The starting design is a 112-residue nanobody modelled against a cytochrome P460 domain-containing protein from Sandaracinus amylolyticus.

Target sequence: MRRSSLLLAALVLVGCPGPEPAAPVFPADYASTFVEVRDCRRSPEHELAFIRVLASPDAAGVYTSRTGTFPVGAVILKEEHASEGCDDPIGWTAMRREDGDAWRWQDVAPDRVVIEDGAIARCAACHARCVAPDQGFEQTCAEP

Starting nanobody: EVQLVESGGGLVQAGGSLRLSCVASGITISDEYLAWYRQPPGNERDWVATIYKDKTKYADSVKGRFTVSRDNAKNTLYLQMNSLEPEDTATYYCWDRYAHIWGQGTLVTVSS

Computed backbone of the complex, before any changes:
Amino acid sequence: MRRSSLLLAALVLVGCPGPEPAAPVFPADYASTFVEVRDCRRSPEHELAFIRVLASPDAAGVYTSRTGTFPVGAVILKEEHASEGCDDPIGWTAMRREDGDAWRWQDVAPDRVVIEDGAIARCAACHARCVAPDQGFEQTCAEP
Amino acid sequence: EVQLVESGGGLVQAGGSLRLSCVASGITISDEYLAWYRQPPGNERDWVATIYKDKTKYADSVKGRFTVSRDNAKNTLYLQMNSLEPEDTATYYCWDRYAHIWGQGTLVTVSS
Repeated sequence: MRRSSLLLAALVLVGCPGPEPAAPVFPADYASTFVEVRDCRRSPEHELAFIRVLASPDAAGVYTSRTGTFPVGAVILKEEHASEGCDDPIGWTAMRREDGDAWRWQDVAPDRVVIEDGAIARCAACHARCVAPDQGFEQTCAEP
Repeated sequence: EVQLVESGGGLVQAGGSLRLSCVASGITISDEYLAWYRQPPGNERDWVATIYKDKTKYADSVKGRFTVSRDNAKNTLYLQMNSLEPEDTATYYCWDRYAHIWGQGTLVTVSS
């Protein structure tokens, strides 16, 4: 029995796929396909990073005019940098517009690994105050 | 509960060296996004160095003098500081981006 050829064809264990990490909500070529809507400035609220803001093409006009509504699928991307040149990202934070006037938030490492994704309470809590007319627009806090 | 605890600060003469340690508990740091920041007296907290996986980056003011590293077996982040200058005087903090936590800081004083 121990040496029996019940060797089963070594079951090639096709394991169930493990949970996939979330993918970034912004494309790898965003630098050429997104629109810069705010130049590089220091942000005390984002761990003192220097922040450049970009928007997907369908969001850029809404962002810069501070009027209208962001369409579903619109992306606002904060490119985070250690230095004021904004020439070597240390990561990103992103907002994607979802159905029902909701946002999907992401925190993304410089190799595009998504660290956090979804309804991130700390992001939502800080951004909730950024509403027109006096304190931002549609939860986007940084002025163009 | 996740904690970061810095140590190794102290008084050193200009030109000297120090190594700071940041011991993590409640998390495994092996693939974490970790950084050192510093806050000079009366100033804002400034970025010093970052380590993520096998990649390191440095502020221009410390490049070539400071080295960030980690020891996964000890769950500890290090900052080796060489050729210290009085302008390096600050409280040094470690930060874990994934965990969104800071350590309490360790004071480095560089005398001329």

Numbering is sequential along each chain, not by an antibody scheme. All structures are computed rather than measured, and each outcome reflects how a prediction model rates that variant's interface.

In the binder's CDR3 loop, Arg97 forms salt bridges with the target's Glu80 and Asp107, while Tyr98 rests on target Ile115 and His100 on target Arg122. The binder's Tyr33 (CDR1) and Tyr52 (CDR2) meet target Pro110, and its Lys57 (CDR2) pairs with target Asp88. Binder Trp95 and Trp102 lie against the target's Glu47. Each candidate is compared with the parent, the best design so far.

## Candidate 1: Y33R+R97L

Y33R+R97L is predicted to be very harmful. In the parent, Tyr33 hydrogen-bonds to the backbone of target Ile90, and Arg97 pairs with target Glu80 and Asp107. The variant cannot be placed reliably, so its contacts are unknown. Leucine cannot form salt bridges, a plausible cost, though either change could be responsible.

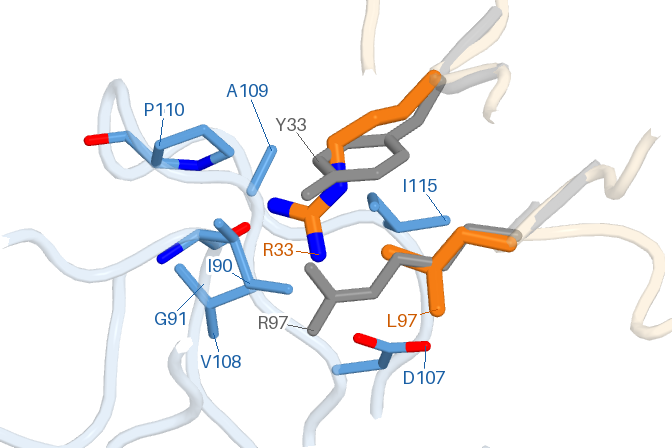
Y33R+R97L laid onto the parent's pose near target Ile90, Asp107 and Pro110, with old side chains gray, new ones orange and target residues blue. Throughout, dashed lines are the polar contacts of just the one model drawn; some don't hold up in repeat predictions, and the text doesn't count them.

## Candidate 2: Y52N+K57L

With Y52N+K57L, predicted binding is much weaker. The parent's Tyr52 covers target Ala109, Pro110 and Asp111, while its Lys57 reaches target Asp88. No dependable arrangement emerges for the variant. It gives up a broad ring and a positive charge together, so their effects cannot be separated.

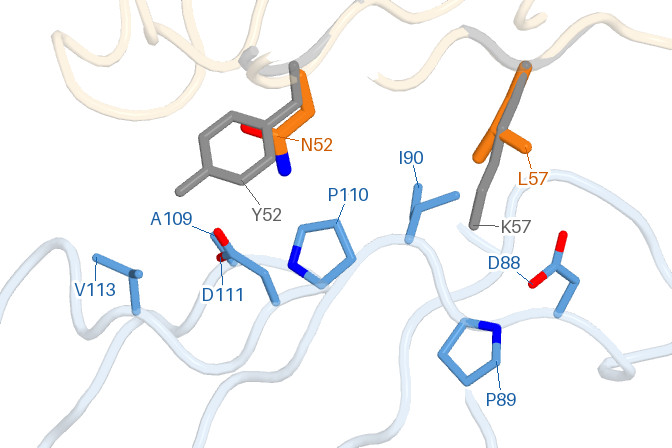
Y52N+K57L laid onto the parent's pose near target Asp88, Pro110 and Asp111.

## Candidate 3: Y33R+Y52F

Y33R+Y52F is computed to be unfavorable. Phenylalanine keeps the ring of Tyr52 but lacks the hydroxyl suited to hydrogen bonding with target Asp111. Arginine brings a long, charged chain where Tyr33 touches the target's nonpolar Pro110. Either could matter, and the variant's placement is uncertain.

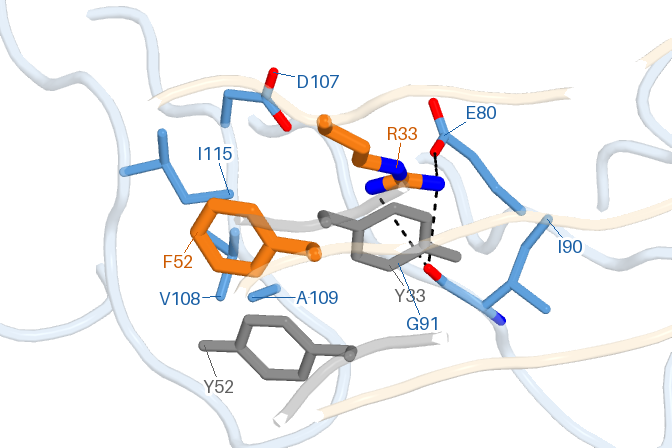
Y33R+Y52F with target Glu80, Ile90, Asp107 and Ala109.

## Candidate 4: K57R

Predicted affinity decreases with K57R. The parent's lysine pairs with target Asp88 and hydrogen-bonds to the backbone of target Pro89. Arginine keeps the charge yet gives no trustworthy pose, which suggests that shape matters here and positive charge alone is not enough.

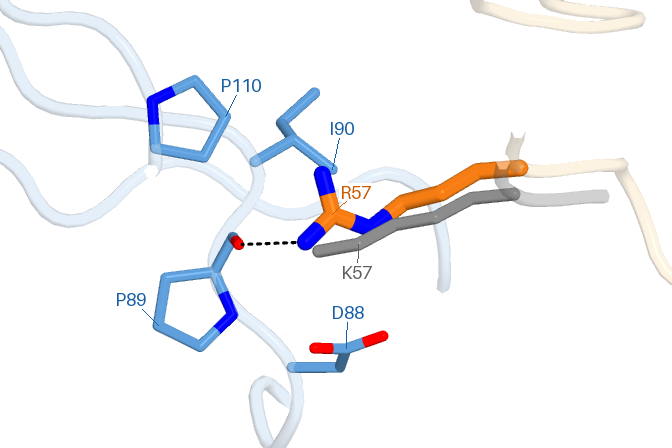
K57R with target Asp88, Pro89 and Ile90.

## Candidate 5: Y33W+H100M

Y33W+H100M is predicted to destabilize the complex. Tryptophan enlarges the ring beside target Pro110, and methionine is poorly suited to replace the hydrogen bonds from His100 to target Glu116 and Arg122. With the new contacts unresolved, crowding and lost polar contacts are both only possibilities.

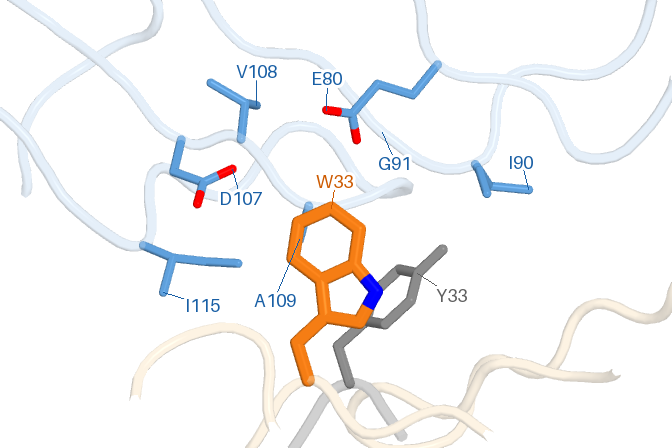
Y33W with target Glu80, Ile90, Asp107 and Ile115.

## Candidate 6: R97Y+H100N

R97Y+H100N is computed to be strongly unfavorable. Besides its salt bridges, the parent's Arg97 hydrogen-bonds to the target backbone at Ile90, Trp92 and Val108. A neutral tyrosine is unlikely to reproduce that network, and asparagine may cover target Arg122 less well than histidine. The model offers no firm structure to check either idea.

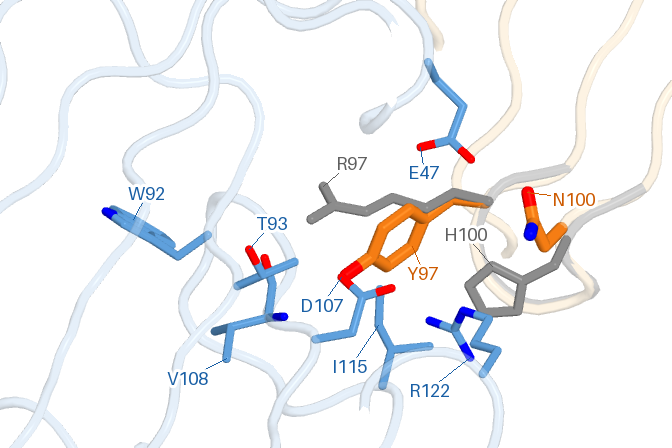
R97Y+H100N laid onto the parent's pose near target Trp92, Asp107, Val108 and Arg122.

## Candidate 7: Y98Q

Predicted affinity increases with Y98Q. Glutamine rests against target Ile115, as tyrosine does in the parent. Elsewhere, the binder's Trp95 gains a hydrogen bond to target Glu47, and its Arg97 loses the one to target Ile90. A slimmer side chain may let CDR3 settle differently, but the contacts do not clearly explain the gain. Y98Q is carried forward into the new parent.

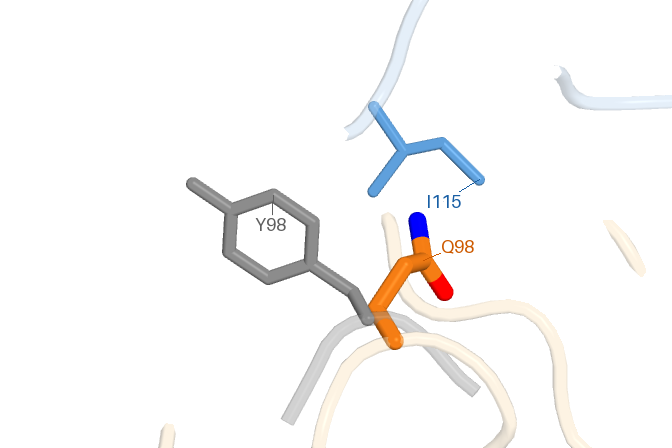
Y98Q beside target Ile115.

## Candidate 8: Y52W+R97Y

Y52W+R97Y is predicted to destabilize the complex severely. A bulkier ring replaces Tyr52, which lies along target Ala109 to Asp111, and binder position 97 again loses the charge that suits target Glu80 and Asp107. The pose is unreliable. R97Y is shared with candidate 6, which makes it a suspect without isolating it.

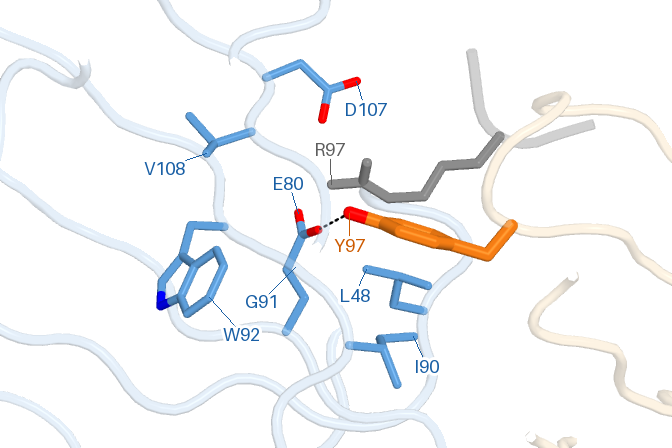
R97Y with target Glu80, Ile90, Trp92 and Asp107.

## Candidate 9: Y33V+H100R

Y33V+H100R is predicted to be helpful. Valine, though smaller than tyrosine, still touches target Pro110. Arg100 trades histidine's hydrogen bonds to target Glu116 and Arg122 for salt bridges with target Glu47, Glu80 and Asp107, while sitting near the like charge of Arg122. The binder also gains packing against target Ser83, Asp88 and Ile90, and its Trp95 loses the hydrogen bond to Glu47.

Another arginine plausibly suits this acidic patch well enough to outweigh the repulsion, although valine may contribute too. Both changes pass into the new parent.

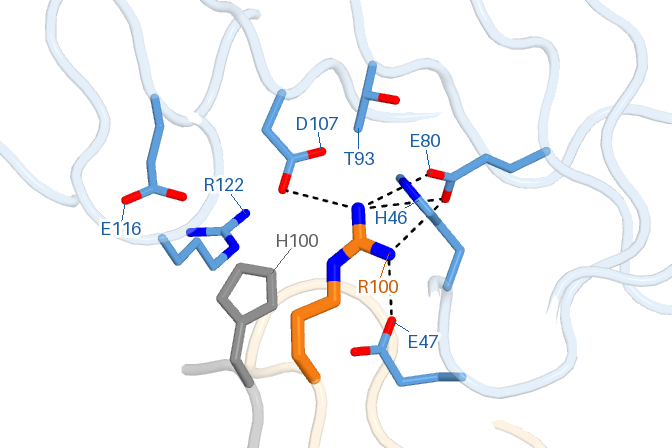
H100R with target Glu47, Glu80, Asp107, Glu116 and Arg122.

## Candidate 10: R97S

Predicted affinity decreases sharply with R97S. Serine is neutral and probably too short to replace arginine's links to the target's Glu80, Asp107 and Trp92 backbone, and the variant finds no convincing placement. This single change shows that the prediction depends on Arg97 even with the binder's Arg100 facing the same acids.

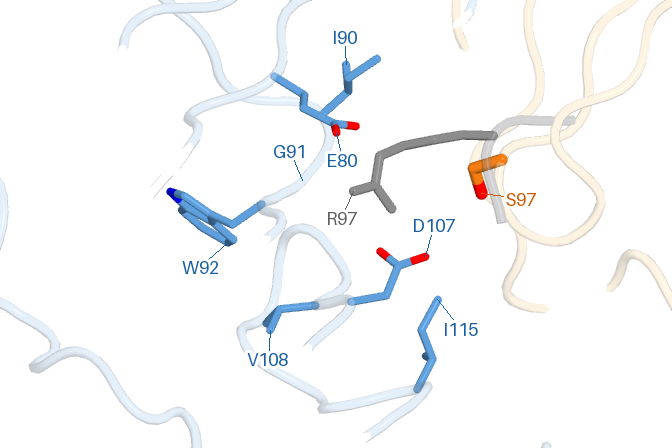
R97S laid onto the parent's pose near target Glu80, Trp92 and Asp107.

## Candidate 11: Y52H

Y52H is predicted to be harmful. Histidine keeps a hydrogen bond to target Asp111, but leans on target Val113 instead of Pro110 and Asp111, and the nanobody shifts. Its Val33 moves from target Pro110 to Ile115, and its Lys53 loses a salt bridge with Asp111. New packing by binder Trp47 and Thr50 apparently does not compensate. The tyrosine ring may help hold the loops in register.

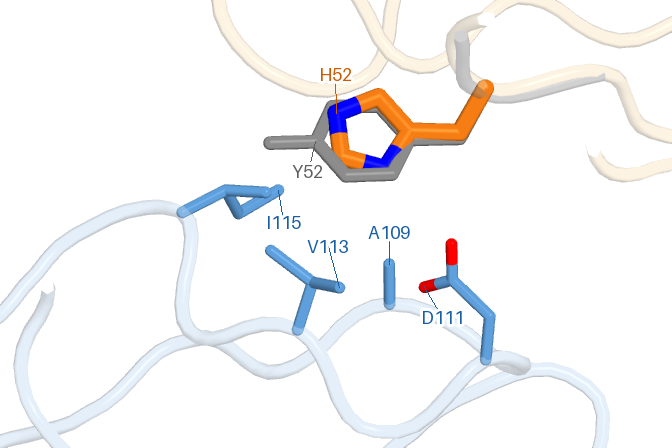
Y52H near target Asp111, Val113 and Ile115, with the parent laid onto the new pose.

## Candidate 12: R100N

For R100N, predicted binding is far weaker. The parent's Arg100 pairs with target Glu47, Glu80 and Asp107, which a short, neutral asparagine cannot do. Although the variant's own contacts are uncertain, the result supports the inference that those salt bridges outweigh repulsion from target Arg122.

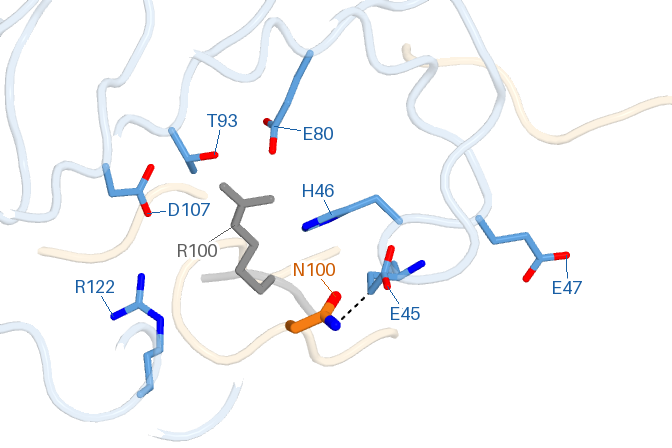
R100N with target Glu47, Glu80, Asp107 and Arg122.

## Candidate 13: R97W

R97W is computed to be highly unfavorable. Tryptophan offers ample surface where Arg97 lies against target Ile90 and Gly91, but no charge for target Glu80 and Asp107, and no clear pose results. Since small and large neutral replacements both fare badly, the site probably needs arginine's charge and hydrogen-bonding reach.

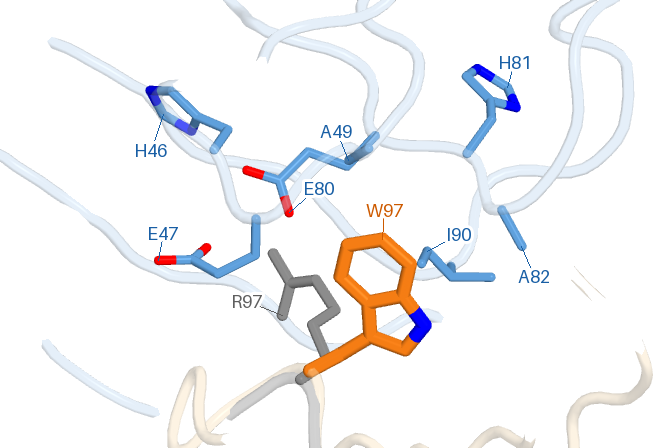
R97W laid onto the parent's pose near target Glu47, Glu80, Ala82 and Ile90.

## Candidate 14: K57Y

K57Y is predicted to stabilize the complex. Tyrosine replaces the salt bridge to target Asp88 with a hydrogen bond, stays against that residue, and extends its packing to target Ala82 and Ile90. The ring seems to suit this partly nonpolar surface better than lysine does.

Elsewhere, the binder's framework Tyr37 comes against target Glu47 and Leu48 and hydrogen-bonds to the Glu47 backbone, while binder Arg45, Trp47 and Tyr52 each lose some packing. This candidate becomes the parent.

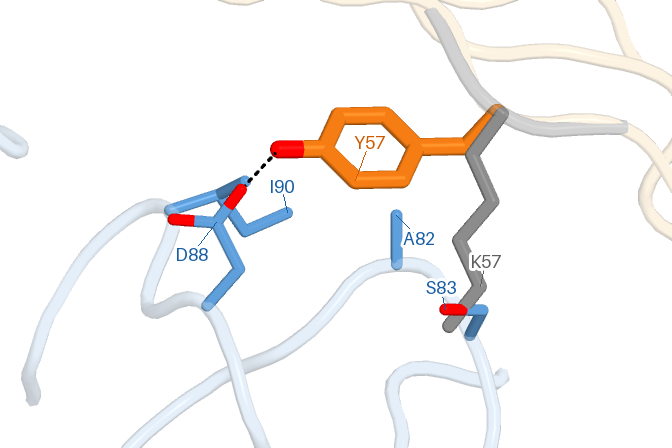
K57Y near target Ala82, Asp88 and Ile90, with the previous parent laid onto the new pose.

## Candidate 15: Y52T+W95Q

Predicted affinity decreases greatly with Y52T+W95Q. In the parent, Tyr52 rests on target Pro110 and Trp95 on target Glu47. Removing both rings probably strips packing from separate parts of the interface, but the variant's geometry is unresolved and neither change can be singled out.

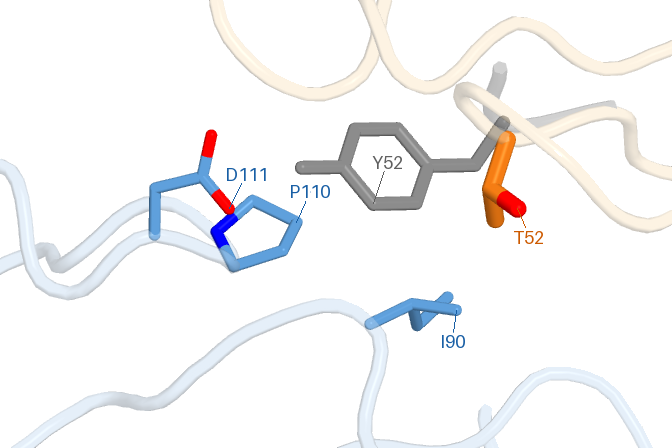
Y52T laid onto the parent's pose near target Ile90, Pro110 and Asp111.

## Candidate 16: T50S

T50S is computed to be unfavorable. The binder's Thr50 sits against target Ala82, whereas serine, lacking a methyl group, only grazes it. Binder Asp46 gains a salt bridge with target Arg42 and binder Trp47 meets target Ser83, but these apparently do not make up for the small nonpolar contact. The parent is kept.

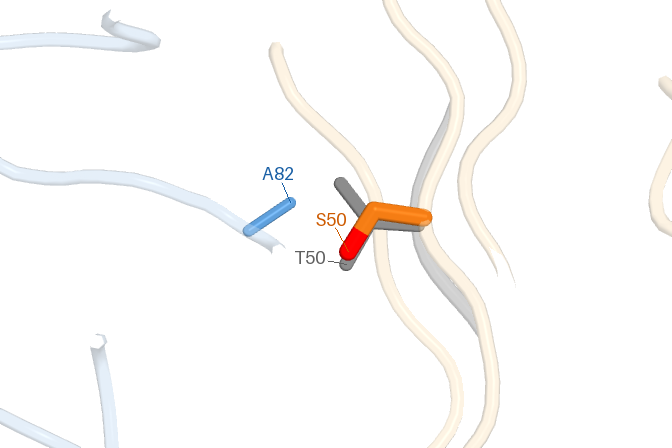
T50S beside target Ala82.

## The resulting design

The best design overall is candidate 14, which carries Y33V+K57Y+Y98Q+H100R. Its predicted binding is much stronger than that of the starting design, and its interface is modelled with moderate confidence.

Final nanobody: EVQLVESGGGLVQAGGSLRLSCVASGITISDEVLAWYRQPPGNERDWVATIYKDKTYYADSVKGRFTVSRDNAKNTLYLQMNSLEPEDTATYYCWDRQARIWGQGTLVTVSS

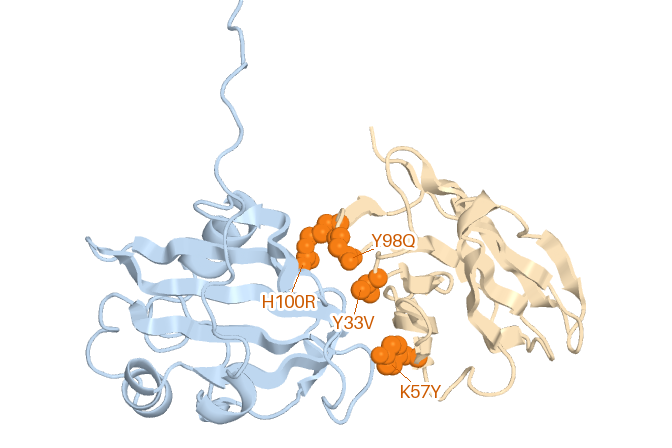
The whole final complex, with the target pale blue, the binder pale orange and the side chains that differ from the start as orange spheres.

## What this target wants

Above all, the predictions favor arginines at binder positions 97 and 100, reaching into the target's acidic patch of Glu47, Glu80 and Asp107. Around that center they favor tyrosine at 52 against target Pro110, tyrosine at 57 across target Ala82, Asp88 and Ile90, and threonine at 50 against Ala82. Glutamine is preferred to tyrosine at binder position 98, and valine is accommodated at 33, though never tested alone.

The predictions argue against neutral replacements for either arginine, histidine at 52 and serine at 50. They also caution against adding arginine wherever the target is acidic: at binder position 57, a ring that both packs and hydrogen-bonds is favored over a positive charge.